A methionine on a helix of the target, a GIY-YIG domain-containing protein from the Asgard group, lies against both helices of a 64-residue minibinder. Around it, the site offers tyrosines, a short strand and loops that carry charged side chains.

Target sequence: MYFVYIIETEDGTYYTGMTNDLARRFQEHLSGNSKSAAYLKMHKPEYVVYMTECSTRADAMCLEQQLKKDYNLKMERIGPRRDIREVIDTELSYR

Starting binder sequence: SREEERERRVEAFIEFARRASRALKDLLDAKVASGVITERQAHEIKEKFAKLLQETLEEIEAAQ

Here is the predicted structure of the unmutated complex.
């Protein structure tokens, strides 16, 4: 099980990523430490604006690449803002 | 040490990048609001700047 997500940063840009452990990855991004994506060290994450599950890594990789390459697709998939800290808490509650 | 100096350069660059990105956002928001550029054009400018910043940070982290 893999997640594909889009994060909106406080300076109004979007970061697309994927992970098999949503809570861990989002905690890393918020910390801004060496494990955080370089982009998110410079553009503070604020909201999750898209998230979906993929059953295979290959499907997740494909979707991630499509969202990075296709502006119109990305904008169509962006939805309501969810505070990234609340998403983490929700994911940890399933454990 | 060399590692401490590199870490300081990395931290300084990140601080600069965050401030520059916020200033760019404020500028572009104003230009969208006034109709000088579209939201899509503003997005493209911010994405290109963000990519440049990321590439520069990676170069600083790799420097000896």
């Amino acid at each position: 099980m893999y997640f594909v997500y889009i994060i909106e940063t406080e300076d109004g840009t979007y970061y697309t990523g994927m992970t098999n452990d949503l809570a861990r990855r989002f905690q890393e991004h918020l910390s801004g430490n060496s494990k955080s994506a370089a982009y998110l060290k410079m553009h503070k994450p604020e909201y999750v604006v898209y998230m979906t599950e993929c059953s295979t890594r290959a499907d997740a990789m494909c979707l991630e690449q499509q969202l990075k390459k296709d502006y119109n697709l990305k904008m169509e998939r962006i939805g309501p803002r969810r505070d990234i800290r609340e998403v983490i808490d929700t994911e940890l509650s399933y454990r | 040490s060399r590692e401490e100096e590199r870490e300081r350069r990395v931290e300084a660059f990140i601080e600069f990048a965050r401030r520059a990105s916020r200033a760019l956002k404020d500028l572009l928001d104003a230009k969208v609001a006034s109709g000088v550029i579209t939201e899509r054009q503003a997005h493209e400018i911010k994405e290109k700047f963000a990519k440049l910043l990321q590439e520069t940070l990676e170069e600083i982290e790799a420097a000896q």

That methionine is M42, and at the start the binder's F13, A17, R18, L53 and L57 gather around it. Each trial makes one or two replacements in the best design so far. Every complex here is a computed model, and every outcome is a prediction rather than a measurement.

## Trial 1: I14N/S21H

On the binder's first helix, I14 rests against target K41 and S21 against target D11. What does I14N/S21H do?

Result: Predicted affinity falls, and the starting design stays. The model cannot place the variant reliably, so its contacts are unknown. Lost nonpolar surface at 14 or crowding at 21 could be responsible.

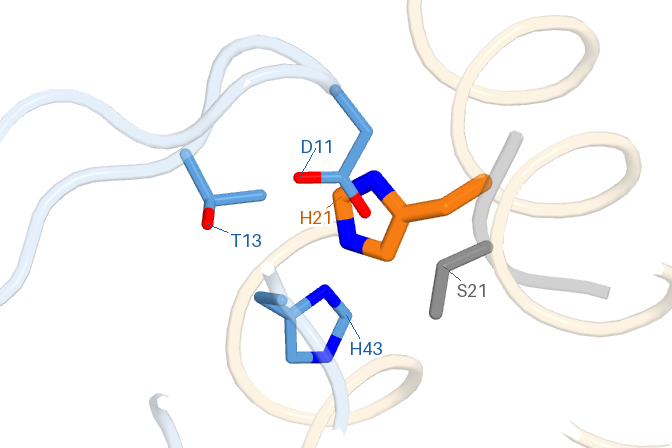
S21H, with the old side chain in gray, the new one in orange and target D11, T13 and H43 in blue. Dashes in these pictures mark polar contacts in a single prediction; the description keeps to bonds found in a majority of the models.

## Trial 2: I14V/A50I

Binder I14 touches target K41, while A50, on the second helix, sits against target Y39 and H43. How does I14V/A50I fare, trimming one side chain and enlarging the other?

Result: The variant is a poorer predicted binder and is dropped. Its position on the target is uncertain. Isoleucine may be too bulky beside the target's rings, though the valine could also contribute.

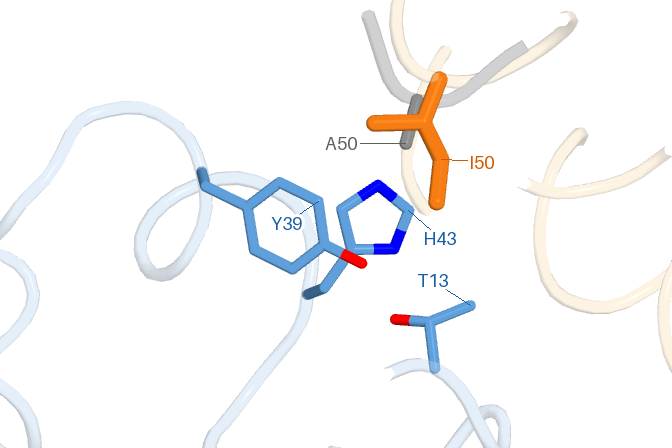
A50I beside target T13, Y39 and H43.

## Trial 3: Q54L

Q54, on the binder's second helix, only grazes target A38, Y39 and M42. What happens when Q54L makes it nonpolar?

Result: The design is predicted to bind more tightly, and Q54L is carried forward. Leucine settles against target A38 and M42. This greasy patch probably suits a hydrocarbon better than an amide, which is costly to remove from water.

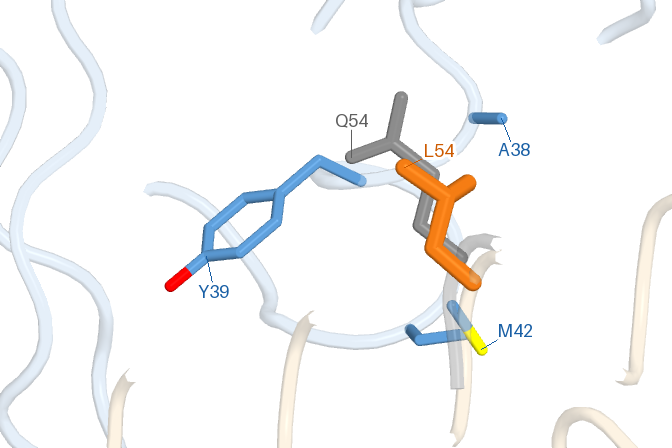
Q54L with target A38, Y39 and M42.

## Trial 4: R40I/E61D

At opposite ends of the binder's second helix, R40 lies against target Y71 and hydrogen-bonds to target N72, while E61 brushes target K41. What follows from R40I/E61D?

Result: Predicted affinity is about the same, and neither replacement is kept. I40 hardly reaches Y71, and D61 has no lasting partner. Other contacts come and go, and gains such as a hydrogen bond from binder S21 to target D11 may offset the losses.

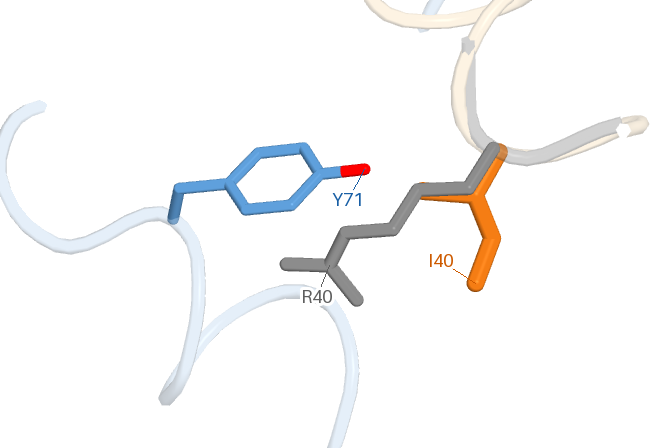
R40I near target Y71, with the old binder laid onto the new pose.

## Trial 5: E47M

Binder E47, on the second helix, forms a salt bridge with target K74. How does removing its charge with E47M affect the design?

Result: There is no clear predicted change, so E47 stays. The methionine lies against target T13, and this packing may roughly repay the lost salt bridge.

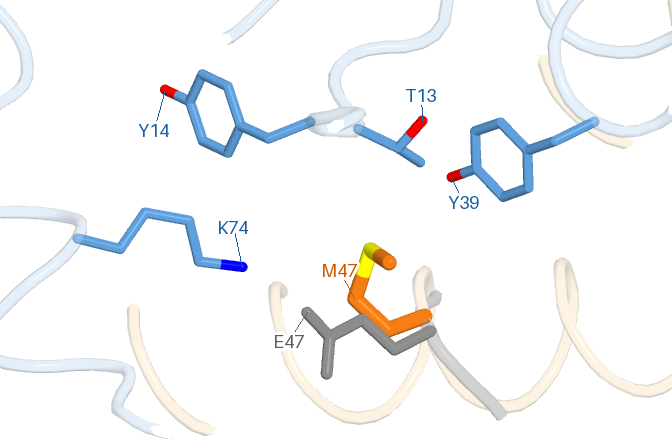
E47M among target T13, Y14, Y39 and K74.

## Trial 6: K46H/E47M

Binder K46 hydrogen-bonds to the backbone of target G12 and leans on target T13, while its neighbor E47 pairs with target K74. What does K46H/E47M bring?

Result: The pair gives a predicted gain and joins Q54L in the best design so far. H46 meets target D11 and T13, M47 also meets T13, and binder S21 gains a hydrogen bond to D11. Since E47M alone makes little difference, the histidine appears to matter, by itself or together with methionine. Its compact ring may fit this surface better than a flexible lysine.

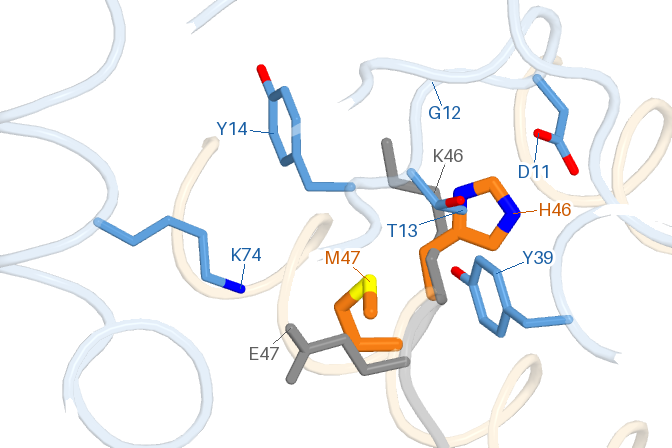
K46H/E47M with target D11, G12, T13 and K74.

## Trial 7: I14E/R18P

Binder I14 contacts target K41 and M42, and binder R18 lies along M42 while hydrogen-bonding to the K41 backbone. How does the first helix take I14E/R18P?

Result: Predicted affinity falls sharply, and the pair is discarded. No dependable pose emerges. Proline cannot make arginine's hydrogen bond and probably distorts the helix, while glutamate brings charge near M42. Either could do harm.

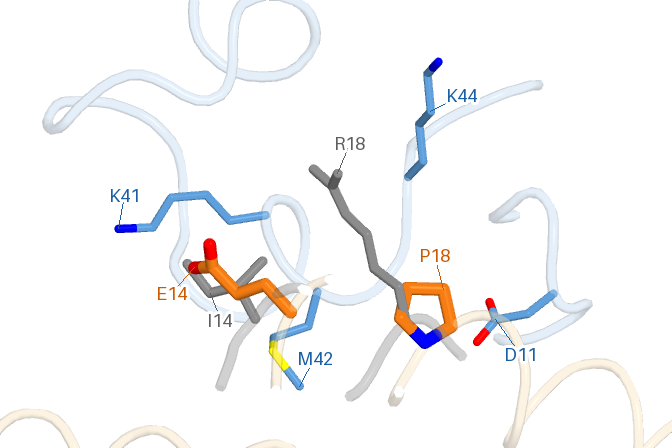
I14E/R18P facing target D11, K41, M42 and K44.

## Trial 8: A50R/L54W

Binder A50 touches target Y39, and binder L54 covers target A38 and M42. What comes of enlarging both with A50R/L54W?

Result: The variant is a far poorer predicted binder and is set aside. The model finds no convincing placement for it. Crowding against the target's helix is plausible, but the two replacements cannot be separated here.

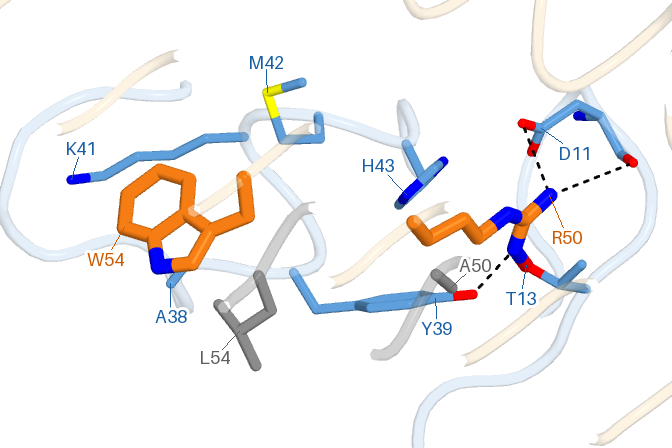
A50R/L54W with target residues including A38, Y39, M42 and H43.

## Trial 9: S21G/R40D

Binder S21 hydrogen-bonds to target D11 and H43, and binder R40 engages target Y71 and N72. What is the effect of S21G/R40D?

Result: This is a large predicted loss, and neither replacement is retained. The new contacts cannot be read with confidence. Glycine removes the hydroxyl and tends to loosen helices, while aspartate is short and reverses the charge, so both contact regions may suffer.

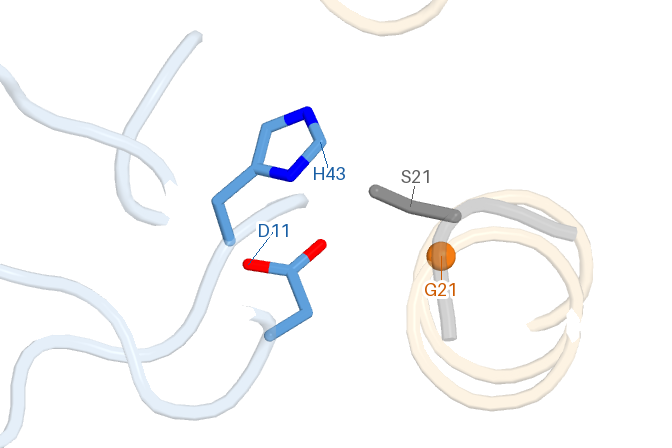
S21G next to target D11 and H43.

## Trial 10: H43E/M47L

The binder's own H43, on its second helix, nestles against target Y14 and Y71, and binder M47 against target T13. Where does H43E/M47L lead?

Result: The design is predicted to bind much more weakly and is not kept. Its pose is unresolved. A carboxylate is probably a poor substitute for a ring beside tyrosines, although branched leucine may also fit less well than methionine.

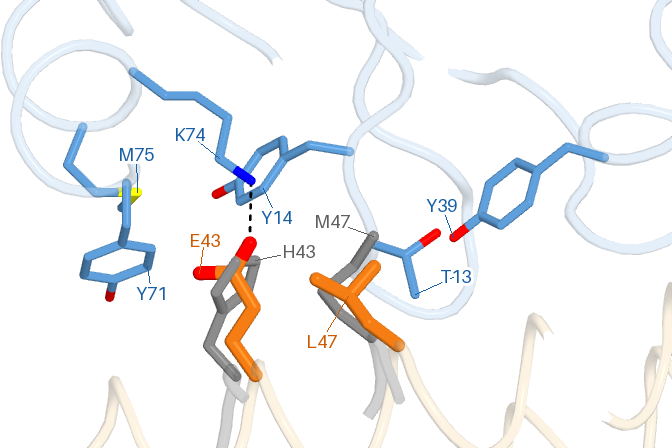
H43E/M47L near target T13, Y14 and Y71.

## Trial 11: A50L

Binder A50 presents just a methyl group to target Y39. What does A50L do alone?

Result: It is predicted to weaken binding greatly, so alanine stays. The model gives no trustworthy arrangement. Since the variants with isoleucine or arginine here also lose ground, the likely explanation is a space too tight for a large side chain.

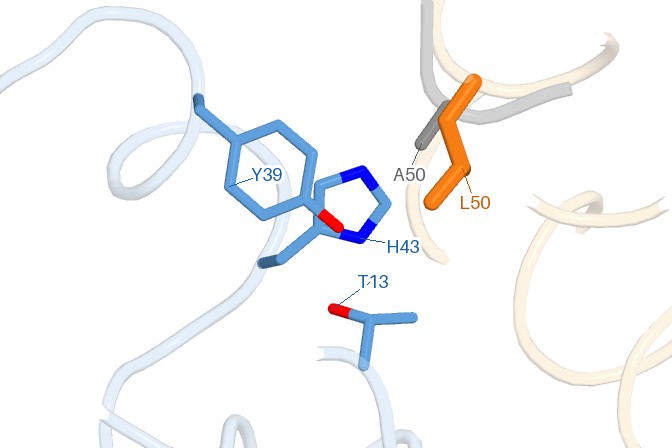
A50L with target T13, Y39 and H43.

## Trial 12: F13P/L54Y

Binder F13, on the first helix, touches target M42, and binder L54 touches target A38 and M42. How does F13P/L54Y compare?

Result: Predicted affinity holds about level, and the best design so far is unchanged. P13 makes no lasting contact, while Y54 spreads over target A38, Y39 and M42. Binder R18 gains a hydrogen bond to the M42 backbone. The phenylalanine may be dispensable, or the new contacts may mask its loss.

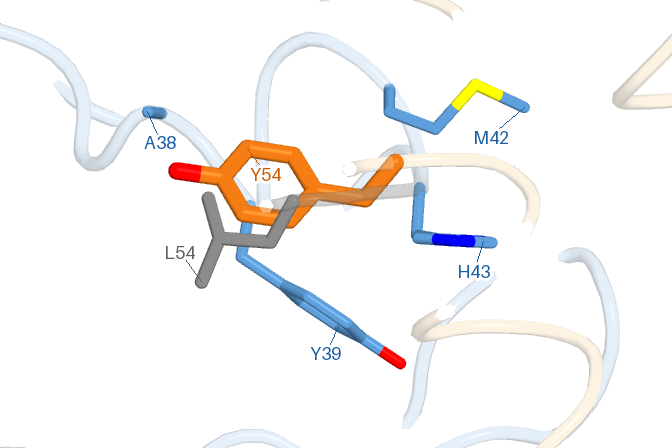
L54Y beside target A38, Y39, M42 and H43.

## Trial 13: M47H

Binder M47 rests on T13 in the target's strand. What happens when M47H puts a polar ring there?

Result: A predicted loss follows, and methionine remains. H47 keeps no regular contact with the target. It seems to supply neither methionine's packing nor the salt bridge of the original glutamate.

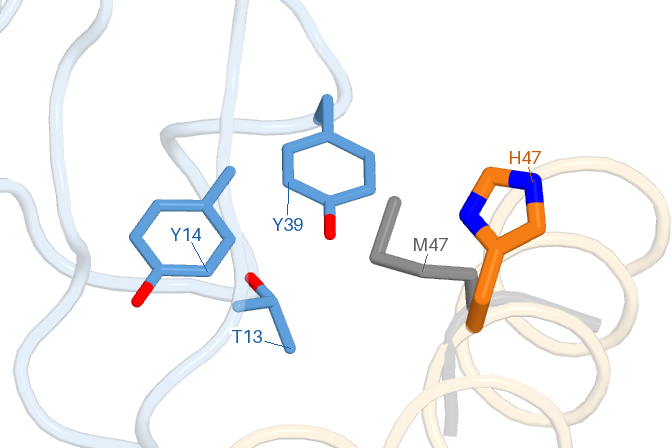
M47H near target T13, Y14 and Y39.

## Trial 14: A17L/Q41E

Binder A17, on the first helix, sits against target M42, whereas binder Q41, on the second, has no consistent partner on the target. What does A17L/Q41E change?

Result: Predicted affinity rises sharply, and both replacements are carried forward. L17 only skims M42, and E41 stays out of steady contact, so their own contacts do not explain the gain. Elsewhere, binder R18 gains a hydrogen bond to the M42 backbone and binder R22 meets target D11, while binder I14 and L54 lose some packing. The helices may seat differently, but neither replacement can be credited alone.

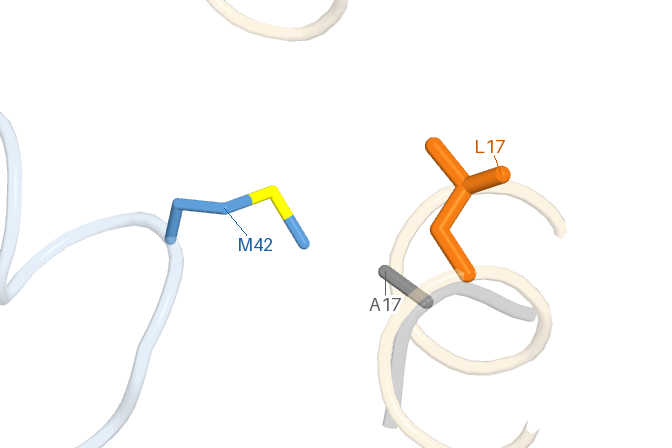
A17L by target M42, with the old binder laid onto the new pose.

## Trial 15: L53P/E61D

On the binder's second helix, L53 lies against target M42 and H43, and E61 now forms a salt bridge with target K41. How does L53P/E61D fare?

Result: The variant is predicted to bind far more weakly and is dropped. P53 retains M42 but loses target H43, and neither binder D61 nor L57 holds on to K41. Proline straining the helix is a likely cause, though the lost salt bridge may add to it.

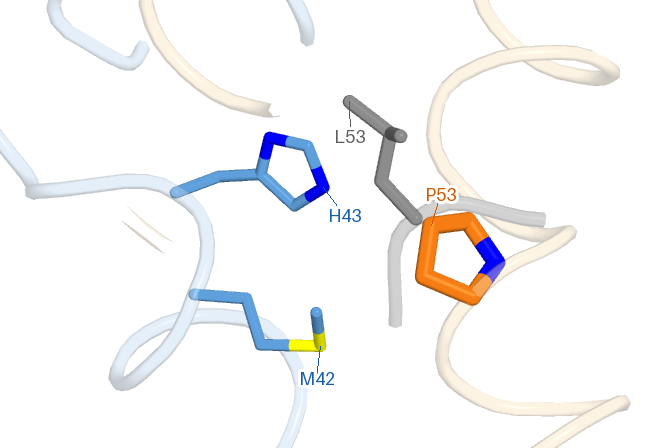
L53P with target M42 and H43.

## Trial 16: H46R/L57S

Binder H46 touches target T13, and L57, farther along the same helix, covers target K41 and M42. What results from H46R/L57S?

Result: The predicted loss is large, and the pair is rejected. The binder shifts, with R46 hydrogen-bonding to the backbone of target D11 and S57 to that of target Y39. Binder R18 loses its bond to the M42 backbone. The new polar contacts apparently cannot make up for the leucine's packing and the earlier seating.

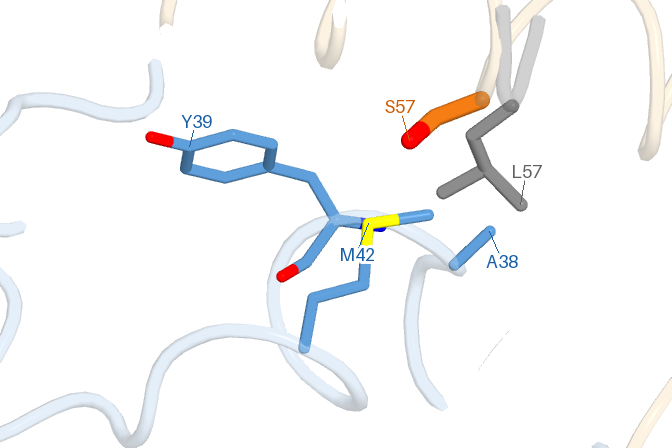
L57S near target A38, Y39 and M42, with the old binder laid onto the new pose.

## Trial 17: L53I/E61K

Binder L53 contacts target M42 and H43, and binder E61 pairs with target K41. What does L53I/E61K do?

Result: It is predicted to weaken binding and is not adopted. I53 keeps the same partners, but K61 finds none, and binder L57 loses touch with K41. Repulsion between the lysines is a plausible cause, though isoleucine's lower preference for helices may also count.

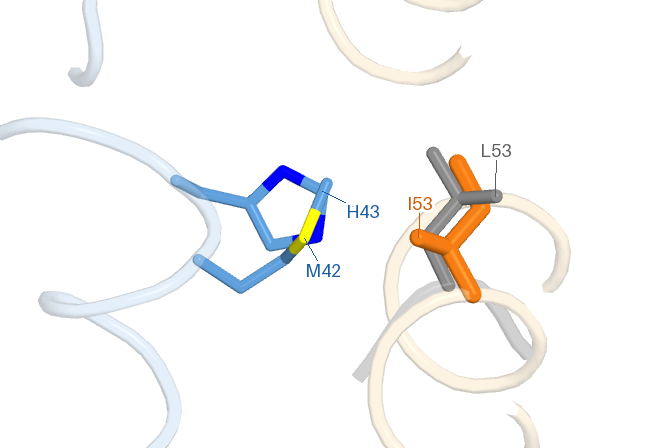
L53I against target M42 and H43.

## What this target wants

The best design overall comes from trial 14 and carries A17L/Q41E/K46H/E47M/Q54L. It is a far better predicted binder than the start, and its interface is modeled with confidence.

Final binder sequence: SREEERERRVEAFIEFLRRASRALKDLLDAKVASGVITEREAHEIHMKFAKLLLETLEEIEAAQ

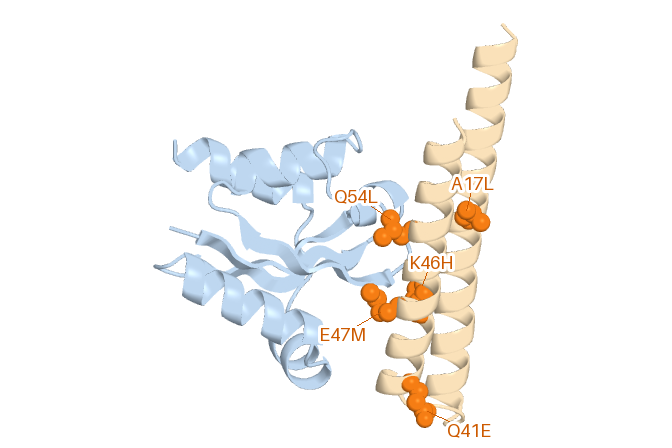
The whole final complex, with the target pale blue, the binder pale orange and side chains that differ from the start as orange spheres.

The predictions favor a nonpolar face, formed by binder I14, L53, L54 and L57, over target M42 and its neighbors. Leucine at 54 improves on glutamine by itself. Binder position 50 is best kept as alanine, close against target T13, Y39 and H43. Binder H46 and M47 are favored together beside target T13, and binder L17 and E41 are also favored as a pair, despite little direct contact.

Around this core, the favored design keeps binder R18 and R22 hydrogen-bonded to the target's backbone, S21 bonded to target D11, and an acidic E61 opposite target K41. Binder R40 and H43 lie against target Y71.

The predictions argue most directly against bulk at binder position 50 and histidine at 47. Less certainly, because these replacements come in pairs, they disfavor proline at binder positions 18 or 53, glycine or histidine at 21, polar residues at 14 or 57, acidic residues at 40 or 43, and lysine at 61.